Client: The target is the bacterial phosphate regulon transcriptional regulatory protein PhoB.

Target sequence: MVFVLEDDANILELVLYALKSQNINAQGFLDIESFKKALKAEIPQILVLDVMLPNASGFEILKELKANANTKDISVLMLTALNHEIDKVKGLDLGADDYITKPFSVMEFIARIRAILRRTSQEQNAENIVLDELELSYKTREVKVCGAVIVLTLKEFELLGFLLKNQNRVFSRDDLLEILWGYSYSGESRTIDIHIKTLRQKLGIASRFIKTIRGVGYKISKDS

Starting binder: SPSRRERRRERRRLRRRAREALRKFRKAYRKIERNKKKNKEEEEYLMRLLQEVLMLYQMAAMV

Predicted starting complex, target first:
Amino acid sequence: MVFVLEDDANILELVLYALKSQNINAQGFLDIESFKKALKAEIPQILVLDVMLPNASGFEILKELKANANTKDISVLMLTALNHEIDKVKGLDLGADDYITKPFSVMEFIARIRAILRRTSQEQNAENIVLDELELSYKTREVKVCGAVIVLTLKEFELLGFLLKNQNRVFSRDDLLEILWGYSYSGESRTIDIHIKTLRQKLGIASRFIKTIRGVGYKISKDS
Amino acid sequence: SPSRRERRRERRRLRRRAREALRKFRKAYRKIERNKKKNKEEEEYLMRLLQEVLMLYQMAAMV
Repeated sequence: MVFVLEDDANILELVLYALKSQNINAQGFLDIESFKKALKAEIPQILVLDVMLPNASGFEILKELKANANTKDISVLMLTALNHEIDKVKGLDLGADDYITKPFSVMEFIARIRAILRRTSQEQNAENIVLDELELSYKTREVKVCGAVIVLTLKEFELLGFLLKNQNRVFSRDDLLEILWGYSYSGESRTIDIHIKTLRQKLGIASRFIKTIRGVGYKISKDS
Repeated sequence: SPSRRERRRERRRLRRRAREALRKFRKAYRKIERNKKKNKEEEEYLMRLLQEVLMLYQMAAMV
């Protein structure tokens, strides 16, 4: 199930047509009140969230969702205005999983939604990965450091899991964008740097496994 | 920079174009959906129409 919060009724209708034409279950909301009411009854896999809402910022809603245990695991795709909103979103403290810039194409939108859904399905079939005190479970989407659960966004979880699965291999920013966001991703390579930074902050002592190979990229390796 | 009146006029123009494109999309969608069996060419055609309508409404919202 995908929820879409968009105050323009025409844009909302068209986005819902696109999702339904691709056999993706979706429900749309024109305002925050109707969205919050529906959220009490059902937790979606993905929220498409417009940054610019008439009486609130989409960033405020994102912050609220990520602070609540019942909603923090919702994958959030932000709809942002070009340049202006990207600068504001540099603060990864808000926890968005991905961004798409308006005006966006239908194909780009569907590709990003499909990528999120595909990764979730693949994780259900993947084995757990353990590296010393760091444990990642695909089945439960939990990450533990010294037995304590660490809360990650979808993209942080996917990035960590990919590097853990491919230990001792260096991946460039472009490689990671292609692998985790897909070939059609038009975002900047700094997206990877931002996610690495937040991931390191959340991992605490286990952050030592994430190595920056200057001029090349990132890897996970055990102590060196 | 454009005045408030000029932006409103441009927004209305874009919305009128968007409504015309939306009518074309809805007509095509109903025709293809009624046949129950849509092929790749029909799906691609619907997506091109949807893309045009979505772009026009987004542009109107950004004025």

Consultant: All the structures and binding outcomes discussed here are computed predictions, not measurements.

Client: The first step is V53L. Val53, on the binder's second helix, rests against target Leu14. How does leucine fare?

Consultant: It comes out behind in the prediction, so the starting design remains our reference, the best design so far. Leu53 still touches Leu14 and finds no new partner, which suggests that extra bulk is hard to accommodate here.

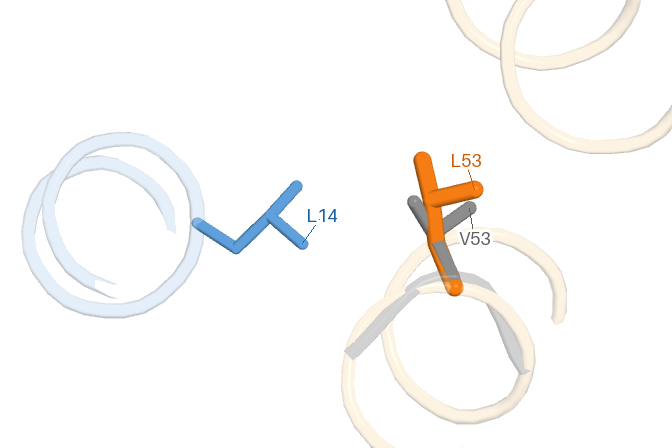
V53L beside target Leu14, with the old side chain in gray, the new one in orange and the target in blue. Dashes in these pictures mark polar contacts in a single prediction; some don't hold up in repeat predictions, and the text doesn't count them.

Client: What about L54G? The binder's neighboring Leu54 sits among target Ile11, Leu14, Phe104 and Val106.

Consultant: The prediction puts it far behind the reference. Gly54 only grazes target Leu14. Removing the side chain probably leaves this hydrophobic patch unfilled, and glycine may also loosen the helix.

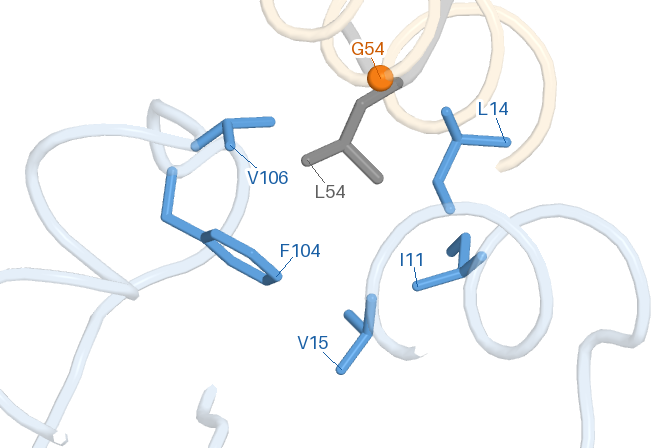
L54G amid target Ile11, Leu14, Val15, Phe104 and Val106.

Client: And R15H? Arg15, on the binder's first helix, has no lasting contact with the target.

Consultant: That comes out about level, and the reference stands. His15 makes no stable contact either, so the position appears to contribute little to the interface.

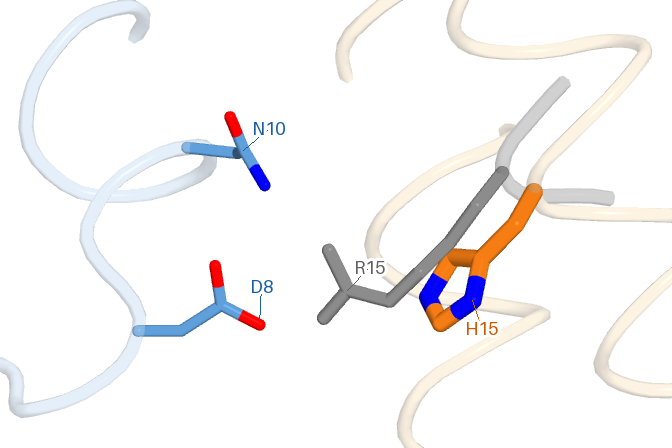
R15H, shown with target Asp8 and Asn10.

Client: This step pairs M47Y and Q58Y on the second helix. Binder Met47 touches target Val106, while binder Gln58 lies against target Pro103 and Phe104 and hydrogen-bonds to the Phe104 backbone.

Consultant: The pair falls behind in the prediction and is dropped. Tyr47 hydrogen-bonds to target Ser21 and Gln22 and still touches Val106. Tyr58 spreads over target Ile11, Lys102, Pro103 and Phe104 without the backbone bond, which binder Gln51 now makes. Broader contact need not mean better fit: the rings may be too bulky, though neither edit can be blamed alone.

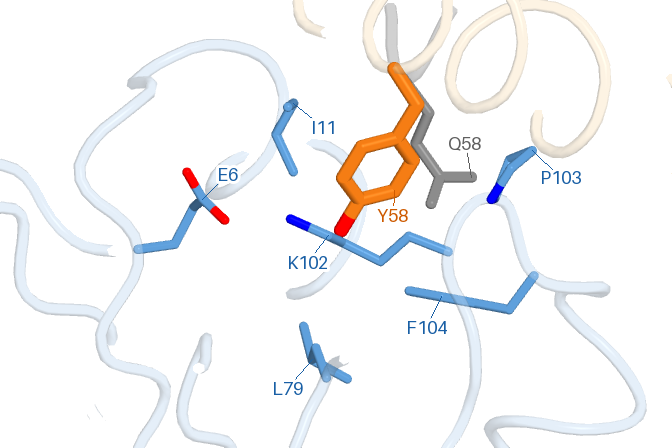
Q58Y with nearby target residues, including Ile11, Lys102, Pro103 and Phe104.

Client: Suppose Q58Y comes with Q51T instead. Binder Gln51 touches target Ser105 and Val106 and bonds to the Val106 backbone, much as Gln58 does at target Phe104.

Consultant: This design is predicted to trail the reference. Thr51 preserves the glutamine's contacts, and Tyr58 sits as before. Elsewhere, binder Glu43 bonds to target Gln22 and binder Met47 reaches target Met107. Since both pairs share Tyr58, its ring is the likelier problem, although it is never tested alone.

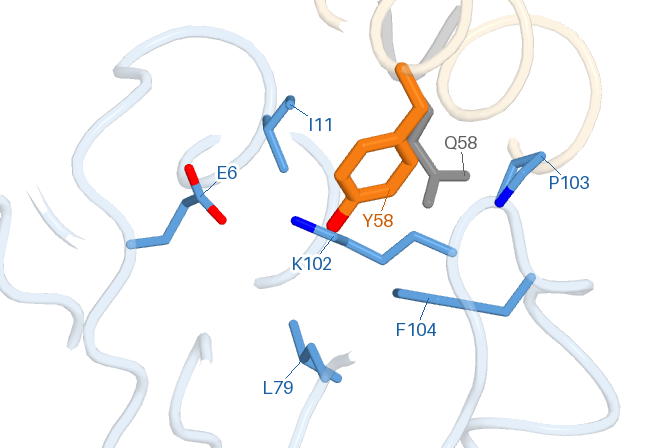
Q58Y in the design carrying Q51T, with target Ile11, Lys102, Pro103 and Phe104 among the residues drawn.

Client: What does M47Q do by itself, replacing the methionine that touches target Val106?

Consultant: The prediction hardly moves, so Met47 stays. Gln47 exchanges that contact for a hydrogen bond to target Ser21, apparently an even trade.

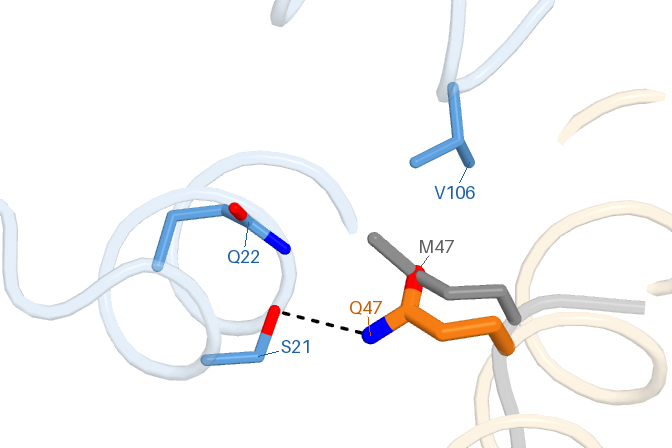
M47Q near target Ser21, Gln22 and Val106.

Client: Next come Y29F and L54Q. Tyr29, on the binder's first helix, leans on target Tyr17, and binder Leu54 fills the patch of target Ile11, Leu14, Phe104 and Val106.

Consultant: They come out far behind and are discarded. The prediction cannot place the binder reliably, so there are no new contacts to interpret. A polar amide in a hydrophobic patch seems more costly than losing tyrosine's hydroxyl, but this step does not separate the two.

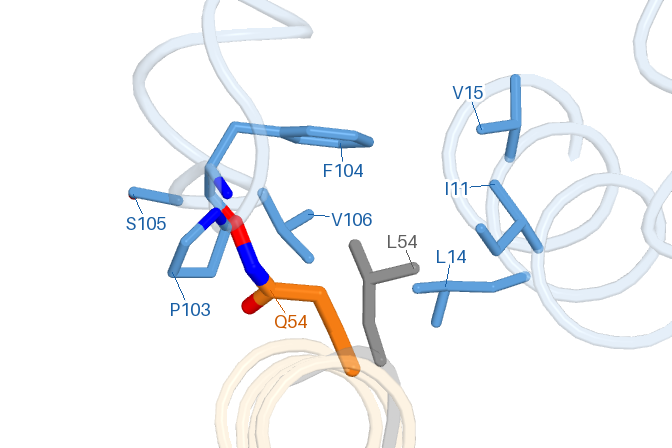
L54Q, drawn with target residues including Ile11, Leu14, Phe104 and Val106.

Client: How about L50M with M55E? On the second helix, Leu50 touches target Leu14, Tyr17, Ala18 and Val106, and binder Met55 touches target Pro103.

Consultant: The reference stays ahead of this pair in the prediction. Met50 loses target Leu14 while keeping the other partners, and Glu55 has no persistent contact. A charged group is probably a poor match for proline's nonpolar ring, but either edit could account for the result.

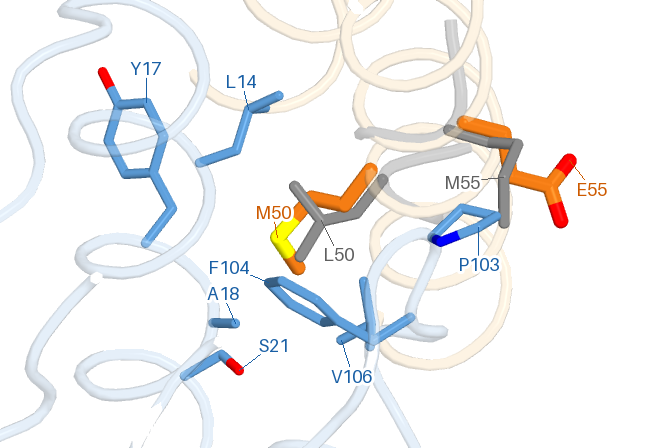
L50M and M55E with target residues including Leu14, Tyr17, Ala18, Pro103 and Val106.

Client: And Q51M with L54W? Binder Gln51 contacts target Ser105 and bonds to the Val106 backbone, next to the hydrophobic patch under binder Leu54.

Consultant: That combination lands behind, leaving the reference unchanged. Trp54 loses target Ile11, but adds Val15, Ser105 and Phe109 and bonds to the Phe104 backbone. Met51 touches only target Val106, with no hydrogen bond. Tryptophan may be too large for a comfortable fit, or the lost bond at binder position 51 may outweigh its gains.

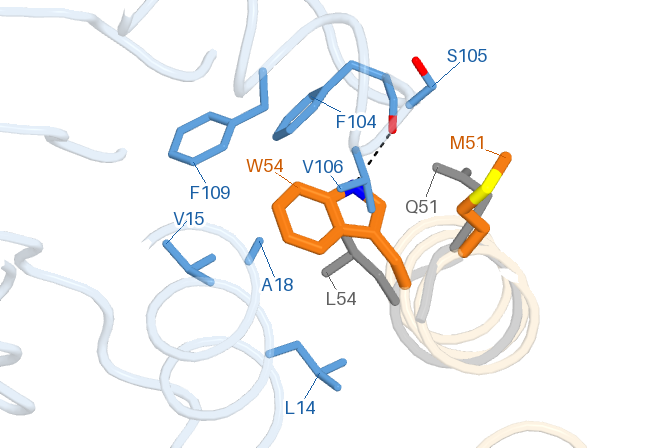
L54W and Q51M among target residues including Leu14, Val15, Phe104, Val106 and Phe109.

Client: What happens with M47E, which puts a charge where methionine meets target Val106?

Consultant: It is roughly a tie in the prediction, and the edit is not kept. Glu47 settles on no target residue, which suggests that the methionine's contact is dispensable.

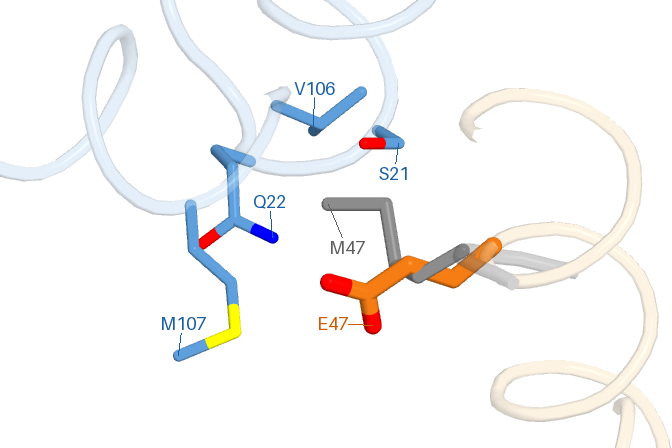
M47E with target Ser21, Gln22, Val106 and Met107.

Client: Now L50A and A61Q. Binder Leu50 touches target Leu14, Tyr17, Ala18 and Val106, while Ala61, near the end of the binder's second helix, has no regular partner.

Consultant: This pair comes out ahead in the prediction and becomes the reference. Ala50 touches only target Tyr17, which binder Met47 now reaches too, and Gln61 hydrogen-bonds to target Lys102. The smaller residue may let the helix settle better, and the amide may add an anchor at its end. The credit cannot be divided between them.

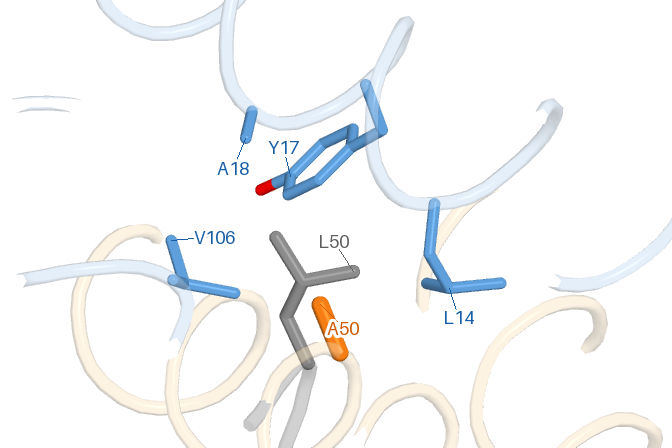
L50A facing target Leu14, Tyr17, Ala18 and Val106.

Client: From there, what about Q51N and M62V? Binder Gln51 touches target Ser105 and Val106, with its backbone bond, and binder Met62 lies against target Lys102 and Pro103.

Consultant: The prediction places this design ahead, and both edits are carried forward. Asn51 keeps the same contacts and the bond to target Val106 with a shorter side chain, while Val62 shifts to target Ala81. Binder Met55 gains target Phe104, and binder Met59 gains target Pro103. Shorter side chains plausibly let these neighbors approach, though neither edit is isolated.

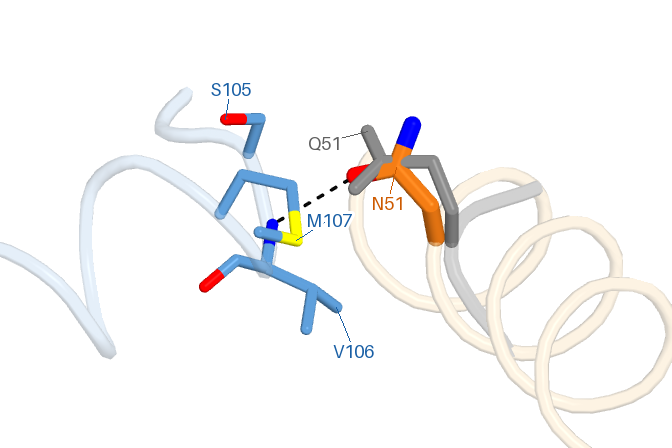
Q51N alongside target Ser105, Val106 and Met107.

Client: The next step is Q58W with Q61Y. Binder Gln58 now touches target Ile11, Pro103 and Phe104 and bonds to the Phe104 backbone. Binder Gln61 bonds to target Lys102.

Consultant: These fall far behind the reference in the prediction, so both glutamines stay. Trp58 covers target Ile11, Lys102, Pro103 and Phe104, and Tyr61 rests on Lys102, but both hydrogen bonds vanish. Binder Leu54 loses target Leu14 and Val106, and binder Tyr29 loses a bond to target Lys20. New contacts with target Asn10 and Tyr17 do not compensate. The large rings may be levering the helix off the hydrophobic patch.

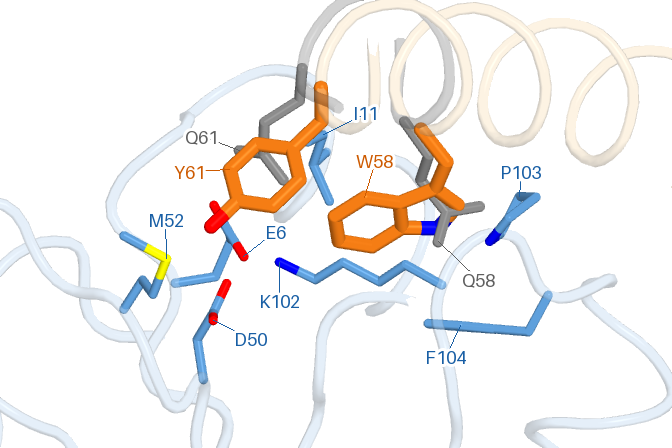
Q58W and Q61Y with target residues including Ile11, Lys102, Pro103 and Phe104.

Client: What about V53A, at the binder valine that rests against target Leu14?

Consultant: Alanine comes out ahead, giving a new reference. Ala53 still touches Leu14. Binder Leu22 now reaches target Asn10 and Leu14, and binder Tyr57 takes over the contact with target Ile11 from binder Gln58. With leucine behind and alanine ahead at position 53, the likely explanation is tight space, where a small side chain lets both helices sit closer to the target.

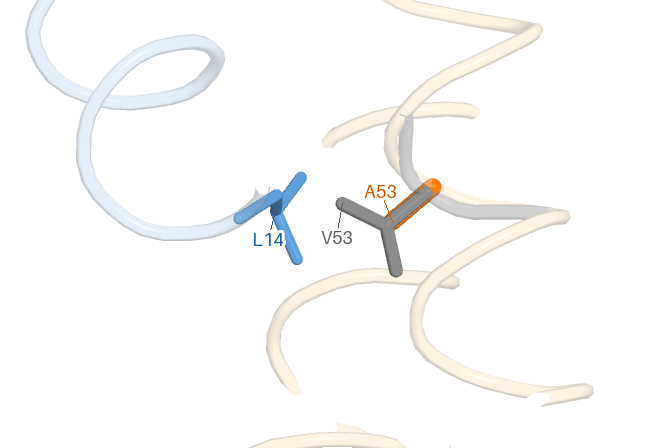
V53A next to target Leu14.

Client: And K38A with Q58L? Lys38, in the binder's loop, has no stable target contact. Binder Gln58 touches target Lys102, Pro103 and Phe104 and retains its backbone bond.

Consultant: The predicted result is about even, so the reference holds. Ala38 likewise has no partner. Leu58 gives up the bond but keeps those neighbors and adds target Ile11. Binder Tyr57 bonds to target Asn10, and binder Val62 reaches target Lys102. These gains may offset the lost bond.

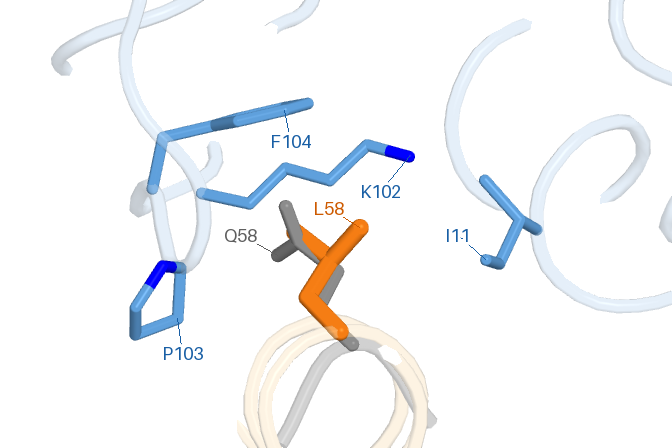
Q58L with target Ile11, Lys102, Pro103 and Phe104.

Client: Suppose M47D accompanies Q58L. Binder Met47 touches target Tyr17 and Val106, and binder Gln58 again lies along target Lys102 to Phe104.

Consultant: Neither design pulls ahead in the prediction, and the edits are left out. Asp47 hydrogen-bonds to target Tyr17. Binder Leu58, Tyr57 and Val62 behave as in the previous step, while binder Leu54 loses target Ile11. Position 47 again seems tolerant of polar side chains.

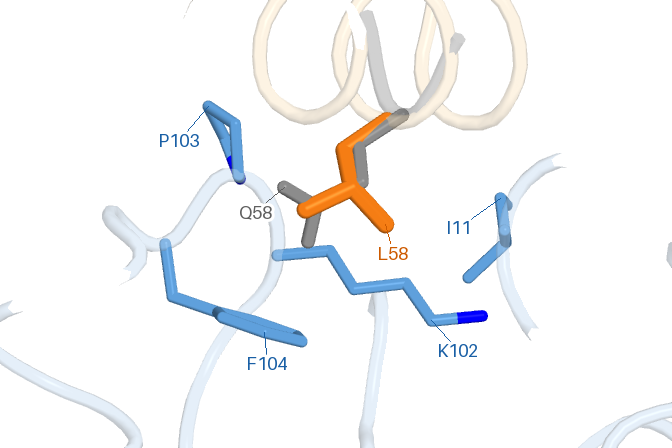
Q58L in the design carrying M47D, beside target Ile11, Lys102, Pro103 and Phe104.

Client: What about N35Q with Q58L? Asn35 is a binder loop residue without lasting target contact, and Gln58 has the same hold on target Lys102 to Phe104.

Consultant: It runs about level with the reference and is not adopted. Gln35 finds no partner, Leu58 again adds target Ile11, and binder Tyr57 bonds to target Asn10. Taken together, the leucine designs suggest that the backbone bond at position 58 is replaceable if the side chain stays moderate in size.

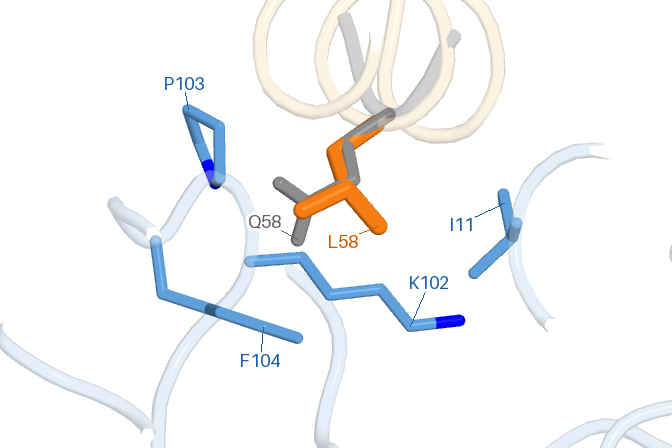
Q58L in the design carrying N35Q, among target Ile11, Lys102, Pro103 and Phe104.

Client: Which design is best overall?

Consultant: The one carrying L50A, Q51N, V53A, Q61 from A61Q, and M62V. It comes out far ahead of the start in the prediction, with a confidently modelled interface.

Final binder: SPSRRERRRERRRLRRRAREALRKFRKAYRKIERNKKKNKEEEEYLMRLANEALMLYQMAQVV

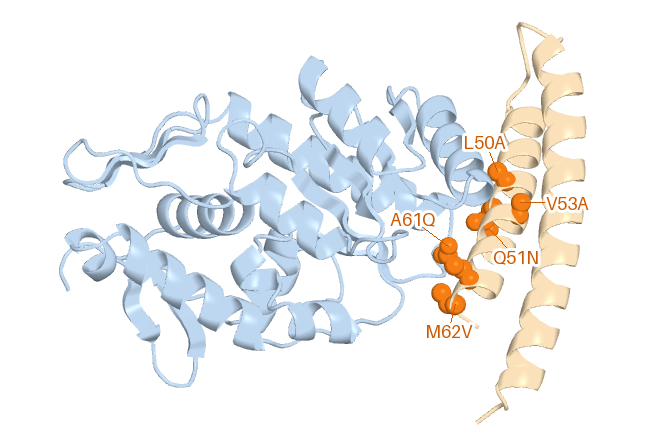
The final complex, with the target in pale blue, the binder in pale orange and the side chains that differ from the start as orange spheres.

Client: So what does this target want from a binder?

Consultant: The predictions favor leucine at binder position 54, filling the patch of target Ile11, Leu14, Phe104 and Val106, with small residues nearby: alanine at 53 and, on paired evidence, at 50. Also from paired edits, they favor Asn51 bonding to the target's Val106 backbone, Gln61 bonding to target Lys102, and Val62 against target Ala81. Position 58 accepts glutamine or leucine, and 47 tolerates several polar residues.

In the final model, binder Phe25 and Tyr29 rest on target Tyr17, binder Arg26 forms a salt bridge with target Glu13, and binder Met55 and Met59 cover target Pro103, though no step isolates their value.

The predictions argue against glycine at 54 and extra bulk at 53. Less certainly, because the edits come in pairs, they disfavor glutamine or tryptophan at 54, glutamate at 55 and aromatic rings at 58 and 61. A close fit appears to matter more here than reaching additional target residues.